Designing an antibody against a cyanobacterial DUF86 protein

The binder covers a largely helical surface of a DUF86 domain-containing protein from Cyanophyceae. One side is an acidic stretch with a short loop, and the other mixes hydrophobic and polar side chains along a helical segment.

Target sequence: MRREALKRLLDAFEAIKAIERFIENCTLDHYLDDELIQSAVERKFEIIGEALKRALEADPSVLTIIPDLHRIVGTRNRIIHVYEAVDQLILWDSIQNDLPGLKSSLLAVLEKDPPTT

Starting antibody Fv, VH and VL: VH: EVQLQQSGPELVKPGASVKISCKASGYTLSEYDAHWVKQSHGKSLEWVGYTKPLNGRAGYNQKFKSKATLTLDNSSRTAYMELRSLTSEDSAVYYCVREALTPKSELTYYWGQGTTLTVSS VL: DIKMTQSPSSMYASLGERVTITCKASQGIGKSLSWFQQKPGKSPKTLIYRTSNLRDGVPSRFSGSGSGQDYSLTISSLEYEDMGIYYCLQSYSFIFTFGAGTKLELK

Predicted starting complex, target first:
Amino acid sequence: MRREALKRLLDAFEAIKAIERFIENCTLDHYLDDELIQSAVERKFEIIGEALKRALEADPSVLTIIPDLHRIVGTRNRIIHVYEAVDQLILWDSIQNDLPGLKSSLLAVLEKDPPTT
Amino acid sequence: EVQLQQSGPELVKPGASVKISCKASGYTLSEYDAHWVKQSHGKSLEWVGYTKPLNGRAGYNQKFKSKATLTLDNSSRTAYMELRSLTSEDSAVYYCVREALTPKSELTYYWGQGTTLTVSS
Amino acid sequence: DIKMTQSPSSMYASLGERVTITCKASQGIGKSLSWFQQKPGKSPKTLIYRTSNLRDGVPSRFSGSGSGQDYSLTISSLEYEDMGIYYCLQSYSFIFTFGAGTKLELK
Repeated sequence: MRREALKRLLDAFEAIKAIERFIENCTLDHYLDDELIQSAVERKFEIIGEALKRALEADPSVLTIIPDLHRIVGTRNRIIHVYEAVDQLILWDSIQNDLPGLKSSLLAVLEKDPPTT
Repeated sequence: EVQLQQSGPELVKPGASVKISCKASGYTLSEYDAHWVKQSHGKSLEWVGYTKPLNGRAGYNQKFKSKATLTLDNSSRTAYMELRSLTSEDSAVYYCVREALTPKSELTYYWGQGTTLTVSS
Repeated sequence: DIKMTQSPSSMYASLGERVTITCKASQGIGKSLSWFQQKPGKSPKTLIYRTSNLRDGVPSRFSGSGSGQDYSLTISSLEYEDMGIYYCLQSYSFIFTFGAGTKLELK
């Protein structure tokens, strides 16, 4: 895989870890009332979507490794295009259902082919 | 809409283990954490712990950490609570509670019918 | 742990009477408060979620309000089927805590 794509995949991986830290002690009920945490999560989700898009542009083989890439990028695009409101339940659902699988796929790639080498 | 069906009543001897199941059915846009609650004869409700839907990570009330093991099979929509080293203090009704969306896509809690556990020598 | 202080512990009321039950949290919990009704021998049923949202199928005589630390459940006109025990729950922290319950009995 191209070095530039690996660097973008690392950016996505780090952003997932940041989201995990942000919500580590946060219930969904709490999250729905916490504008600060919501804004932080929104920003990291934008970074994930952009990083995955850039990785795919740099190396099309990324799509075979991350089959849900278009759905995850689609969630980011919805957030960006609905700038007055973000459906926090959609974002939370993606965090719970999509990010763990994505994180595992990214870790497997990055352990096999670290971008720093 | 979500409905929860728990496994039937259990009568067990001290020192044994039991595994209570809770199956979700009905449509929802999304299901989240599964929780367990203990209610002892006329007492208030005690939260036991939770299990997350995809990674299976569980969190426990410290009082129950050595007593309970919580798991969730997201593909079958079934939560499990195993209680071990049973004593008469564990005799209670146990409820599963599922965090999920209503048909209006609003977060709420759905309750199972309860499972009565009786531990007697 | 967030302590939930529920009042009263029990009460008698007449049909058609306005009934109010309160819960006080030991810290702010935002909208993360639910109300449940439990009838004898039955499981709890959600009445109100996120402080004030009435679950579908719950009669409109039930309402919830509150913010910060102070929350209430109101029955505008008591009916026979409203007898039972009412609980509040905070879901702001991972360690969920319940009020001690309010037993509502008919005069």

Numbering runs sequentially along each chain, without an antibody scheme, and binder residues are marked VH or VL. All structures and outcomes here are a model's predictions, unverified by experiment. Initially, VH meets target Leu28 and the segment from Leu89 to Asn97, while VL covers Asn25 to Asp33. Each mutant is compared with the parent, the best design so far.

Problem. What does valine in place of VH Leu101, in CDR-H3, do?

Solution. It is predicted to improve binding, and this mutant becomes the parent. Valine rests against target Leu89 just as leucine does, and VH Tyr32 gains contact with target Gln96. The shorter side chain may let neighbouring loops settle closer while preserving the hydrophobic contact.

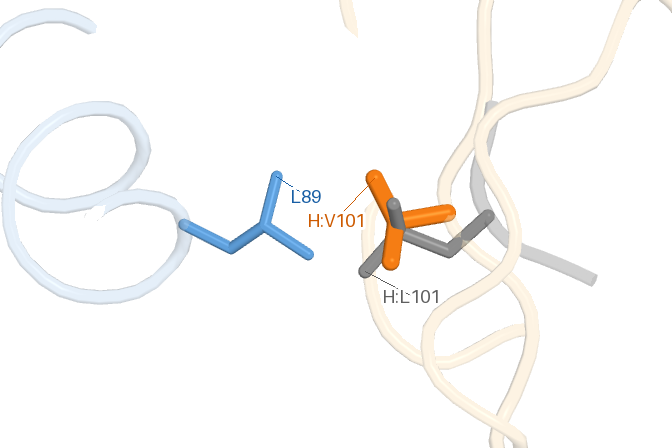
Valine in place of VH Leu101 beside target Leu89, with the old side chain gray, the new one orange and target residues blue. Dashes in these pictures mark polar contacts in a single prediction; the text goes by what most predictions agree on, which may be fewer bonds.

Problem. How does lysine in place of VL Arg50, in CDR-L2, fare?

Solution. It is predicted to be severely damaging, so the parent stays. The arginine forms salt bridges with target Asp29 and Asp33, hydrogen-bonds to the Asp29 backbone and lies against Leu32. With lysine, the model finds no reliable binding arrangement. Charge alone seems insufficient: arginine's broad guanidinium group can probably serve more partners than lysine's single amino group.

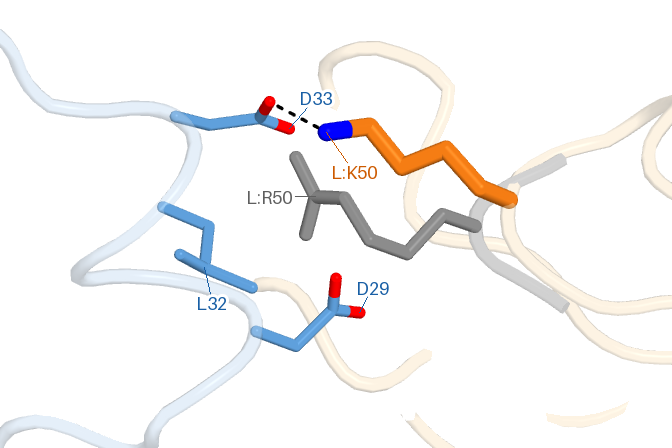
Lysine in place of VL Arg50, with target Asp29, Leu32 and Asp33.

Problem. What follows from leucine in place of VH Tyr32, threonine in place of VH Pro53 and aspartate in place of VL Ser93?

Solution. The mutant is far inferior by the score and is discarded. In the parent, the tyrosine contacts target Leu28, Trp92, Asp93 and Gln96, hydrogen-bonding to Asp93, while the proline grazes Asn97 and the serine Thr27. The mutant cannot be docked dependably. Added negative charge near an acidic surface is one possible cause, but the mutations cannot be separated.

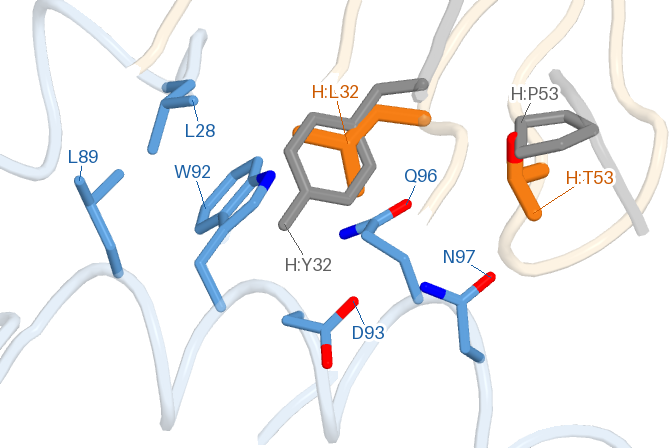
Leucine in place of VH Tyr32 and threonine in place of VH Pro53, with target Leu28, Trp92, Asp93, Gln96 and Asn97.

Problem. What about leucine in place of VH Val101, glycine in place of VH Ser105 and leucine in place of VL Phe94?

Solution. The score hardly moves, and the parent stands. Both VH positions keep their contact with target Leu89, marginal in the case of 105. The VL leucine retains Asn25 but loses the ring's contacts with Cys26 and Thr27. Elsewhere, VH Leu54 reaches target Pro100, and VH Glu99 approaches the like-charged Asp29. Gains and losses may cancel.

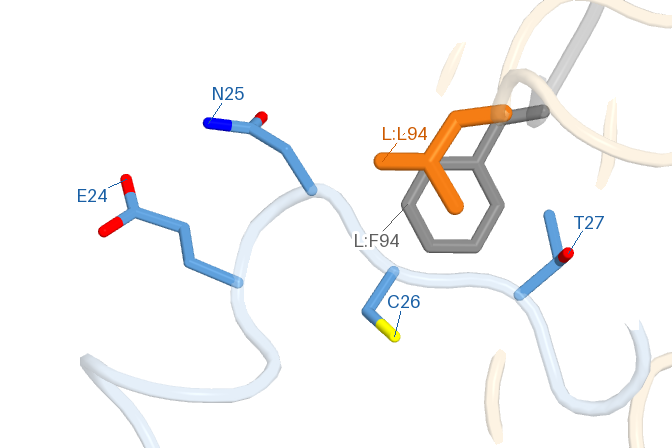
Leucine in place of VL Phe94, with target Glu24 to Thr27.

Problem. What comes of arginine in place of VH Tyr109, tryptophan in place of VL Ile29 and arginine in place of VL Phe94?

Solution. Together they are predicted to impair binding greatly, and none is kept. The tyrosine and isoleucine only brush target Asp29 and Asp33, respectively, while the phenylalanine covers Asn25 to Thr27. No trustworthy complex emerges for the mutant. Bulk or charge might disturb the antibody's loops, but the cause is unresolved.

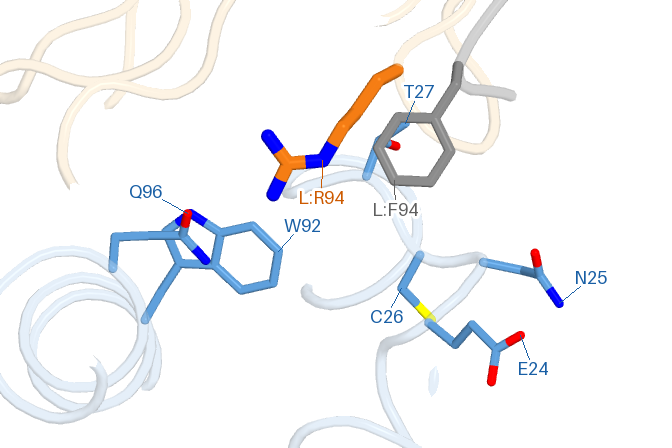
Arginine in place of VL Phe94, overlaid on the parent's pose, with target Glu24 to Thr27, Trp92 and Gln96.

Problem. How does CDR-H2 respond to arginine in place of VH Lys52 and threonine in place of VH Pro53?

Solution. The pair is predicted to be advantageous and joins the parent. The old residues scarcely reach target Gln96 and Asn97. Arginine now hydrogen-bonds to the backbone of Ile23 and Cys26 and leans on Trp92 and Gln96, linking both sides of the site. Threonine hydrogen-bonds to Gln96, including its backbone. VH Leu54 shifts from Asn97 toward Glu20 and Ile23, and the VH Glu31 backbone bonds to Asn97. This richer network plausibly explains the gain, though neither mutation is tested alone.

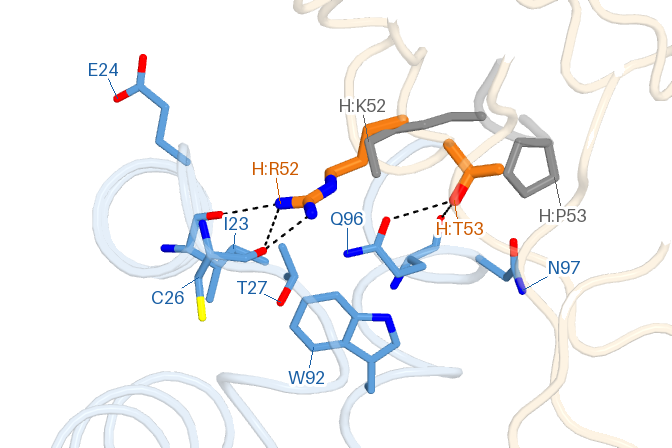
Arginine in place of VH Lys52 and threonine in place of VH Pro53, with target Ile23, Cys26, Trp92, Gln96 and Asn97.

Problem. What happens with histidine in place of both VH Leu107 and VL Lys31?

Solution. Predicted binding is essentially unchanged, as is the parent. The VH histidine keeps contact with target Leu28 and adds a hydrogen bond to Asp29. The VL histidine keeps lysine's contacts with Asp33 and adds another bond there. However, VH Tyr32 loses its bond to target Asp93. New hydrogen bonds need not pay, since they replace bonds to water.

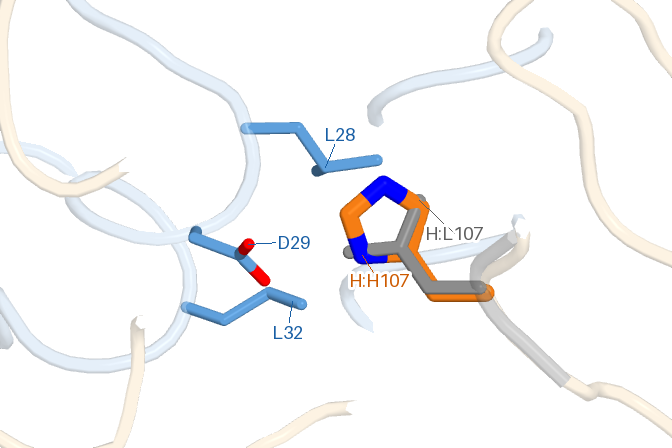
Histidine in place of VH Leu107, with target Leu28, Asp29 and Leu32.

Problem. What is the effect of leucine in place of VH Tyr50 and isoleucine in place of VL Ser32?

Solution. A large loss of binding is predicted, and both are dropped. VH position 50 stays peripheral, moving from target Glu24 to Thr27. Serine touches Asp29, whereas isoleucine also reaches Asp33. VL Lys31 loses its backbone bond to Asp33, VL Arg50 leaves Leu32, and VH Glu31 releases Asn97, although VH Tyr109 bonds to Asp29. A greasy side chain may crowd the aspartates, but losing the tyrosine could also matter.

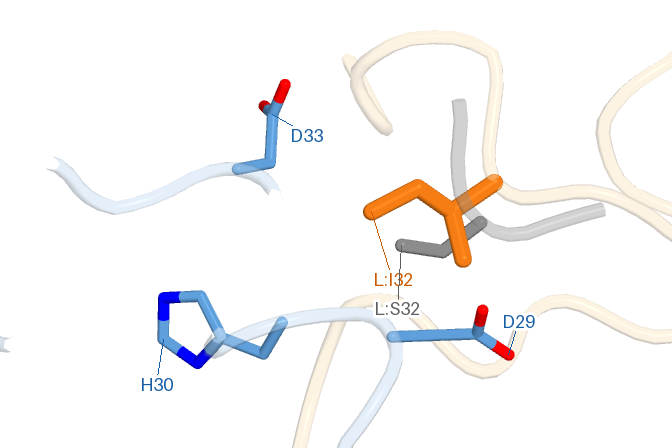
Isoleucine in place of VL Ser32, with target Asp29, His30 and Asp33.

Problem. What results from leucine in place of VH Tyr32, lysine in place of VH Glu106 and arginine in place of VL Tyr92?

Solution. This mutant is superior by the score and takes over as parent. Leucine keeps target Trp92, Asp93 and Gln96, giving up Leu28 and the hydrogen bond to Asp93. Lysine skims Leu89, where glutamate has no lasting contact. Arginine, like tyrosine, engages Thr27 and His30. VH Val101 and Ser105 gain target Asp93 and Ile90, respectively, while VH Thr53 trades its Gln96 hydrogen bonds for packing. Extra positive charge may suit this acidic target, though no mutation is isolated.

Both VH Leu32 and VH Thr53 now sit in an improved design. That casts suspicion on VL Asp93 in their earlier combination, although the background differs.

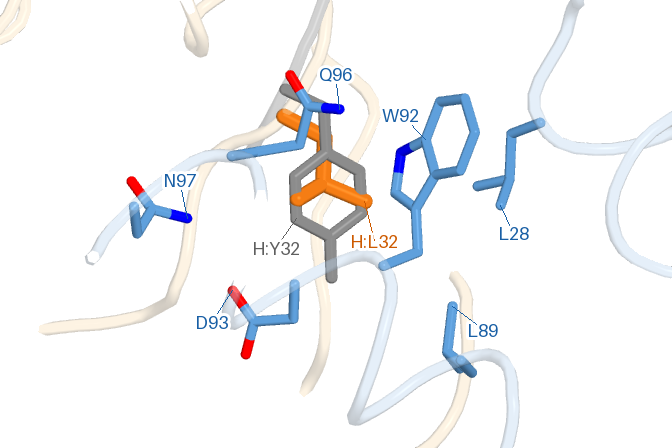
Leucine in place of VH Tyr32, with target Leu28, Leu89, Trp92, Asp93 and Gln96.

Problem. What do leucine in place of VH Pro103, arginine in place of VH Ser105 and proline in place of VL Ile95 bring?

Solution. They are predicted to be tolerated, without displacing the parent. Arginine touches target Ile90 as serine does, finding no salt bridge. The other two positions have no stable target contact before or after, which fits the neutral result.

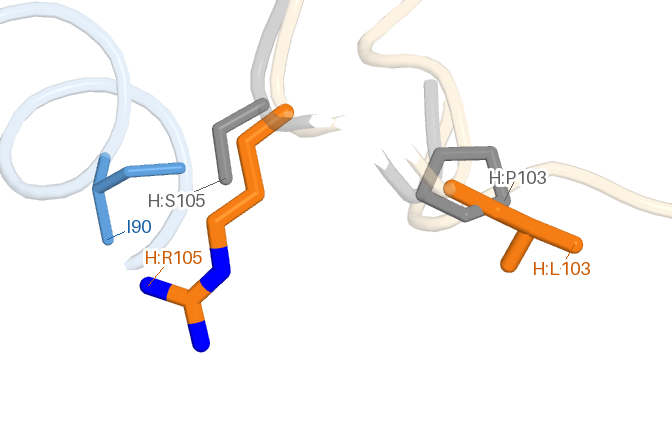
Arginine in place of VH Ser105 and leucine in place of VH Pro103, with target Ile90.

Problem. How do tyrosine in place of VH Leu54 and proline in place of VL Ser32 fare?

Solution. By the score the mutant is greatly inferior, so the parent remains. Leucine nestles among target Glu20, Ile23, Ile95, Gln96 and Pro100. Tyrosine gains Leu99 and a hydrogen bond to Glu20 but loses both isoleucines, suggesting a poorer fit. Proline, like isoleucine earlier, extends the VL contact from Asp29 to Asp33, and it has no hydrogen-bond donor. Either mutation could be responsible.

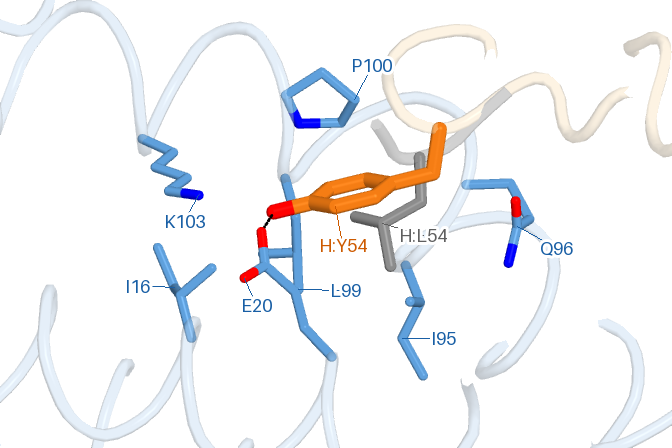
Tyrosine in place of VH Leu54, with target Glu20, Ile95, Gln96, Leu99 and Pro100.

Problem. What about phenylalanine in place of VH Glu31 and proline in place of VL Ile95?

Solution. The prediction is neutral, and neither is adopted. VH position 31 bonds to target Asn97 through its backbone, which phenylalanine supplies too. VL position 95 again stays clear of the target. VH Arg57 loses its packing against target Glu24, at no evident net cost.

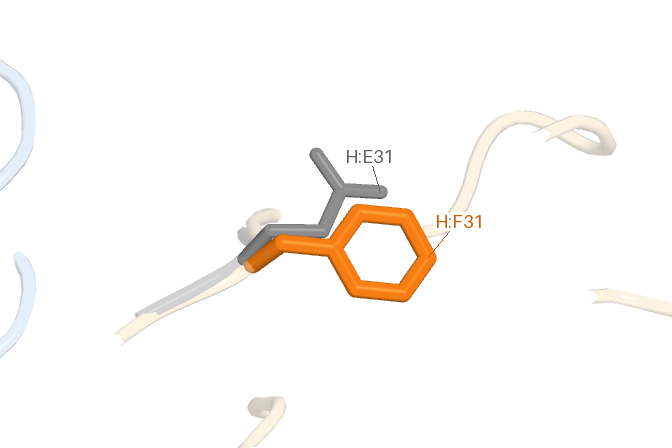
Phenylalanine in place of VH Glu31, with no target residue near enough to draw.

Problem. What does tyrosine in place of VL Phe96, in CDR-L3, do?

Solution. It is predicted to be tolerated, with no gain over the parent, which stays. Either ring rests on target Thr27, and the added hydroxyl finds no hydrogen-bond partner on the target.

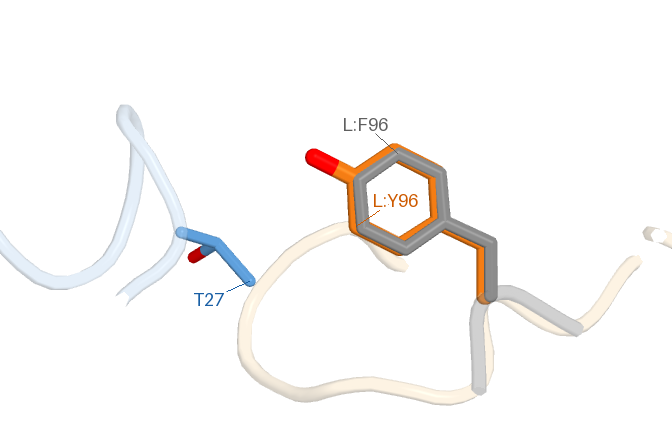
Tyrosine in place of VL Phe96, with target Thr27.

Problem. What follows from glutamine in place of VH Leu54 and arginine in place of VH Ser105?

Solution. The pair is predicted to impair binding and is set aside. Glutamine keeps only target Gln96, losing Glu20, Ile23, Ile95 and Pro100. Arginine still touches Ile90, and a new salt bridge between VL Arg92 and target Asp33 does not rescue the mutant. Since VH Arg105 appears earlier in a neutral mutant, the likelier cause is polar glutamine abandoning a largely hydrophobic patch.

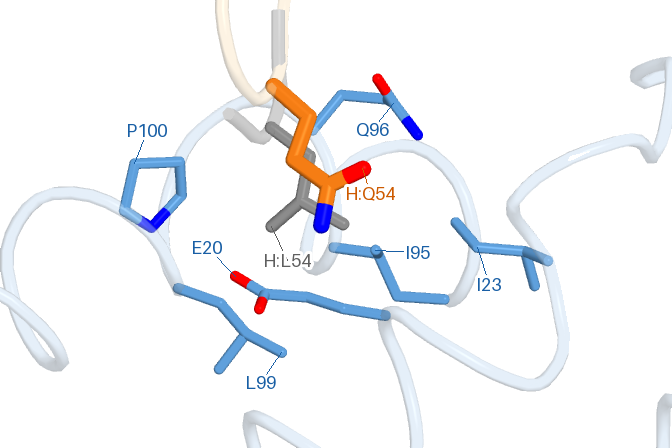
Glutamine in place of VH Leu54, with target Glu20, Ile23, Ile95, Gln96 and Pro100.

The best design carries VH Leu32, Arg52, Thr53, Val101 and Lys106, with VL Arg92. It is far superior to the start by the score, and its interface is modelled with confidence.

Final sequence: VH: EVQLQQSGPELVKPGASVKISCKASGYTLSELDAHWVKQSHGKSLEWVGYTRTLNGRAGYNQKFKSKATLTLDNSSRTAYMELRSLTSEDSAVYYCVREAVTPKSKLTYYWGQGTTLTVSS VL: DIKMTQSPSSMYASLGERVTITCKASQGIGKSLSWFQQKPGKSPKTLIYRTSNLRDGVPSRFSGSGSGQDYSLTISSLEYEDMGIYYCLQSRSFIFTFGAGTKLELK

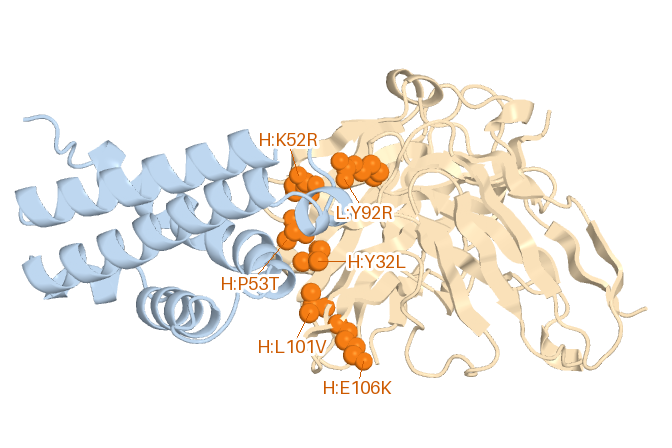
The final complex, with the target pale blue, the binder pale orange and side chains differing from the start as orange spheres.

What does this target want? On the acidic side, the predictions favor arginine at VL 50, bridging target Asp29 and Asp33, with small, polar serine at VL 32. VL Ser91 and Arg92 add hydrogen bonds between target Thr27 and His30. Toward the other side, they favor arginine at VH 52, reaching the target backbone at Ile23 and Cys26, alongside threonine at VH 53. They also favor compact hydrophobic side chains: leucine at VH 54 against Ile23, Ile95 and Pro100, leucine at VH 32 against Trp92, and valine at VH 101 against Leu89.

VH 31, 103 and 105 and VL 95 appear permissive. The clearest mutation to avoid is lysine at VL 50. Less certainly, because they come only in combinations, the predictions also disfavor polar or aromatic replacements at VH 54, nonpolar ones at VL 32 and added negative charge at VL 93.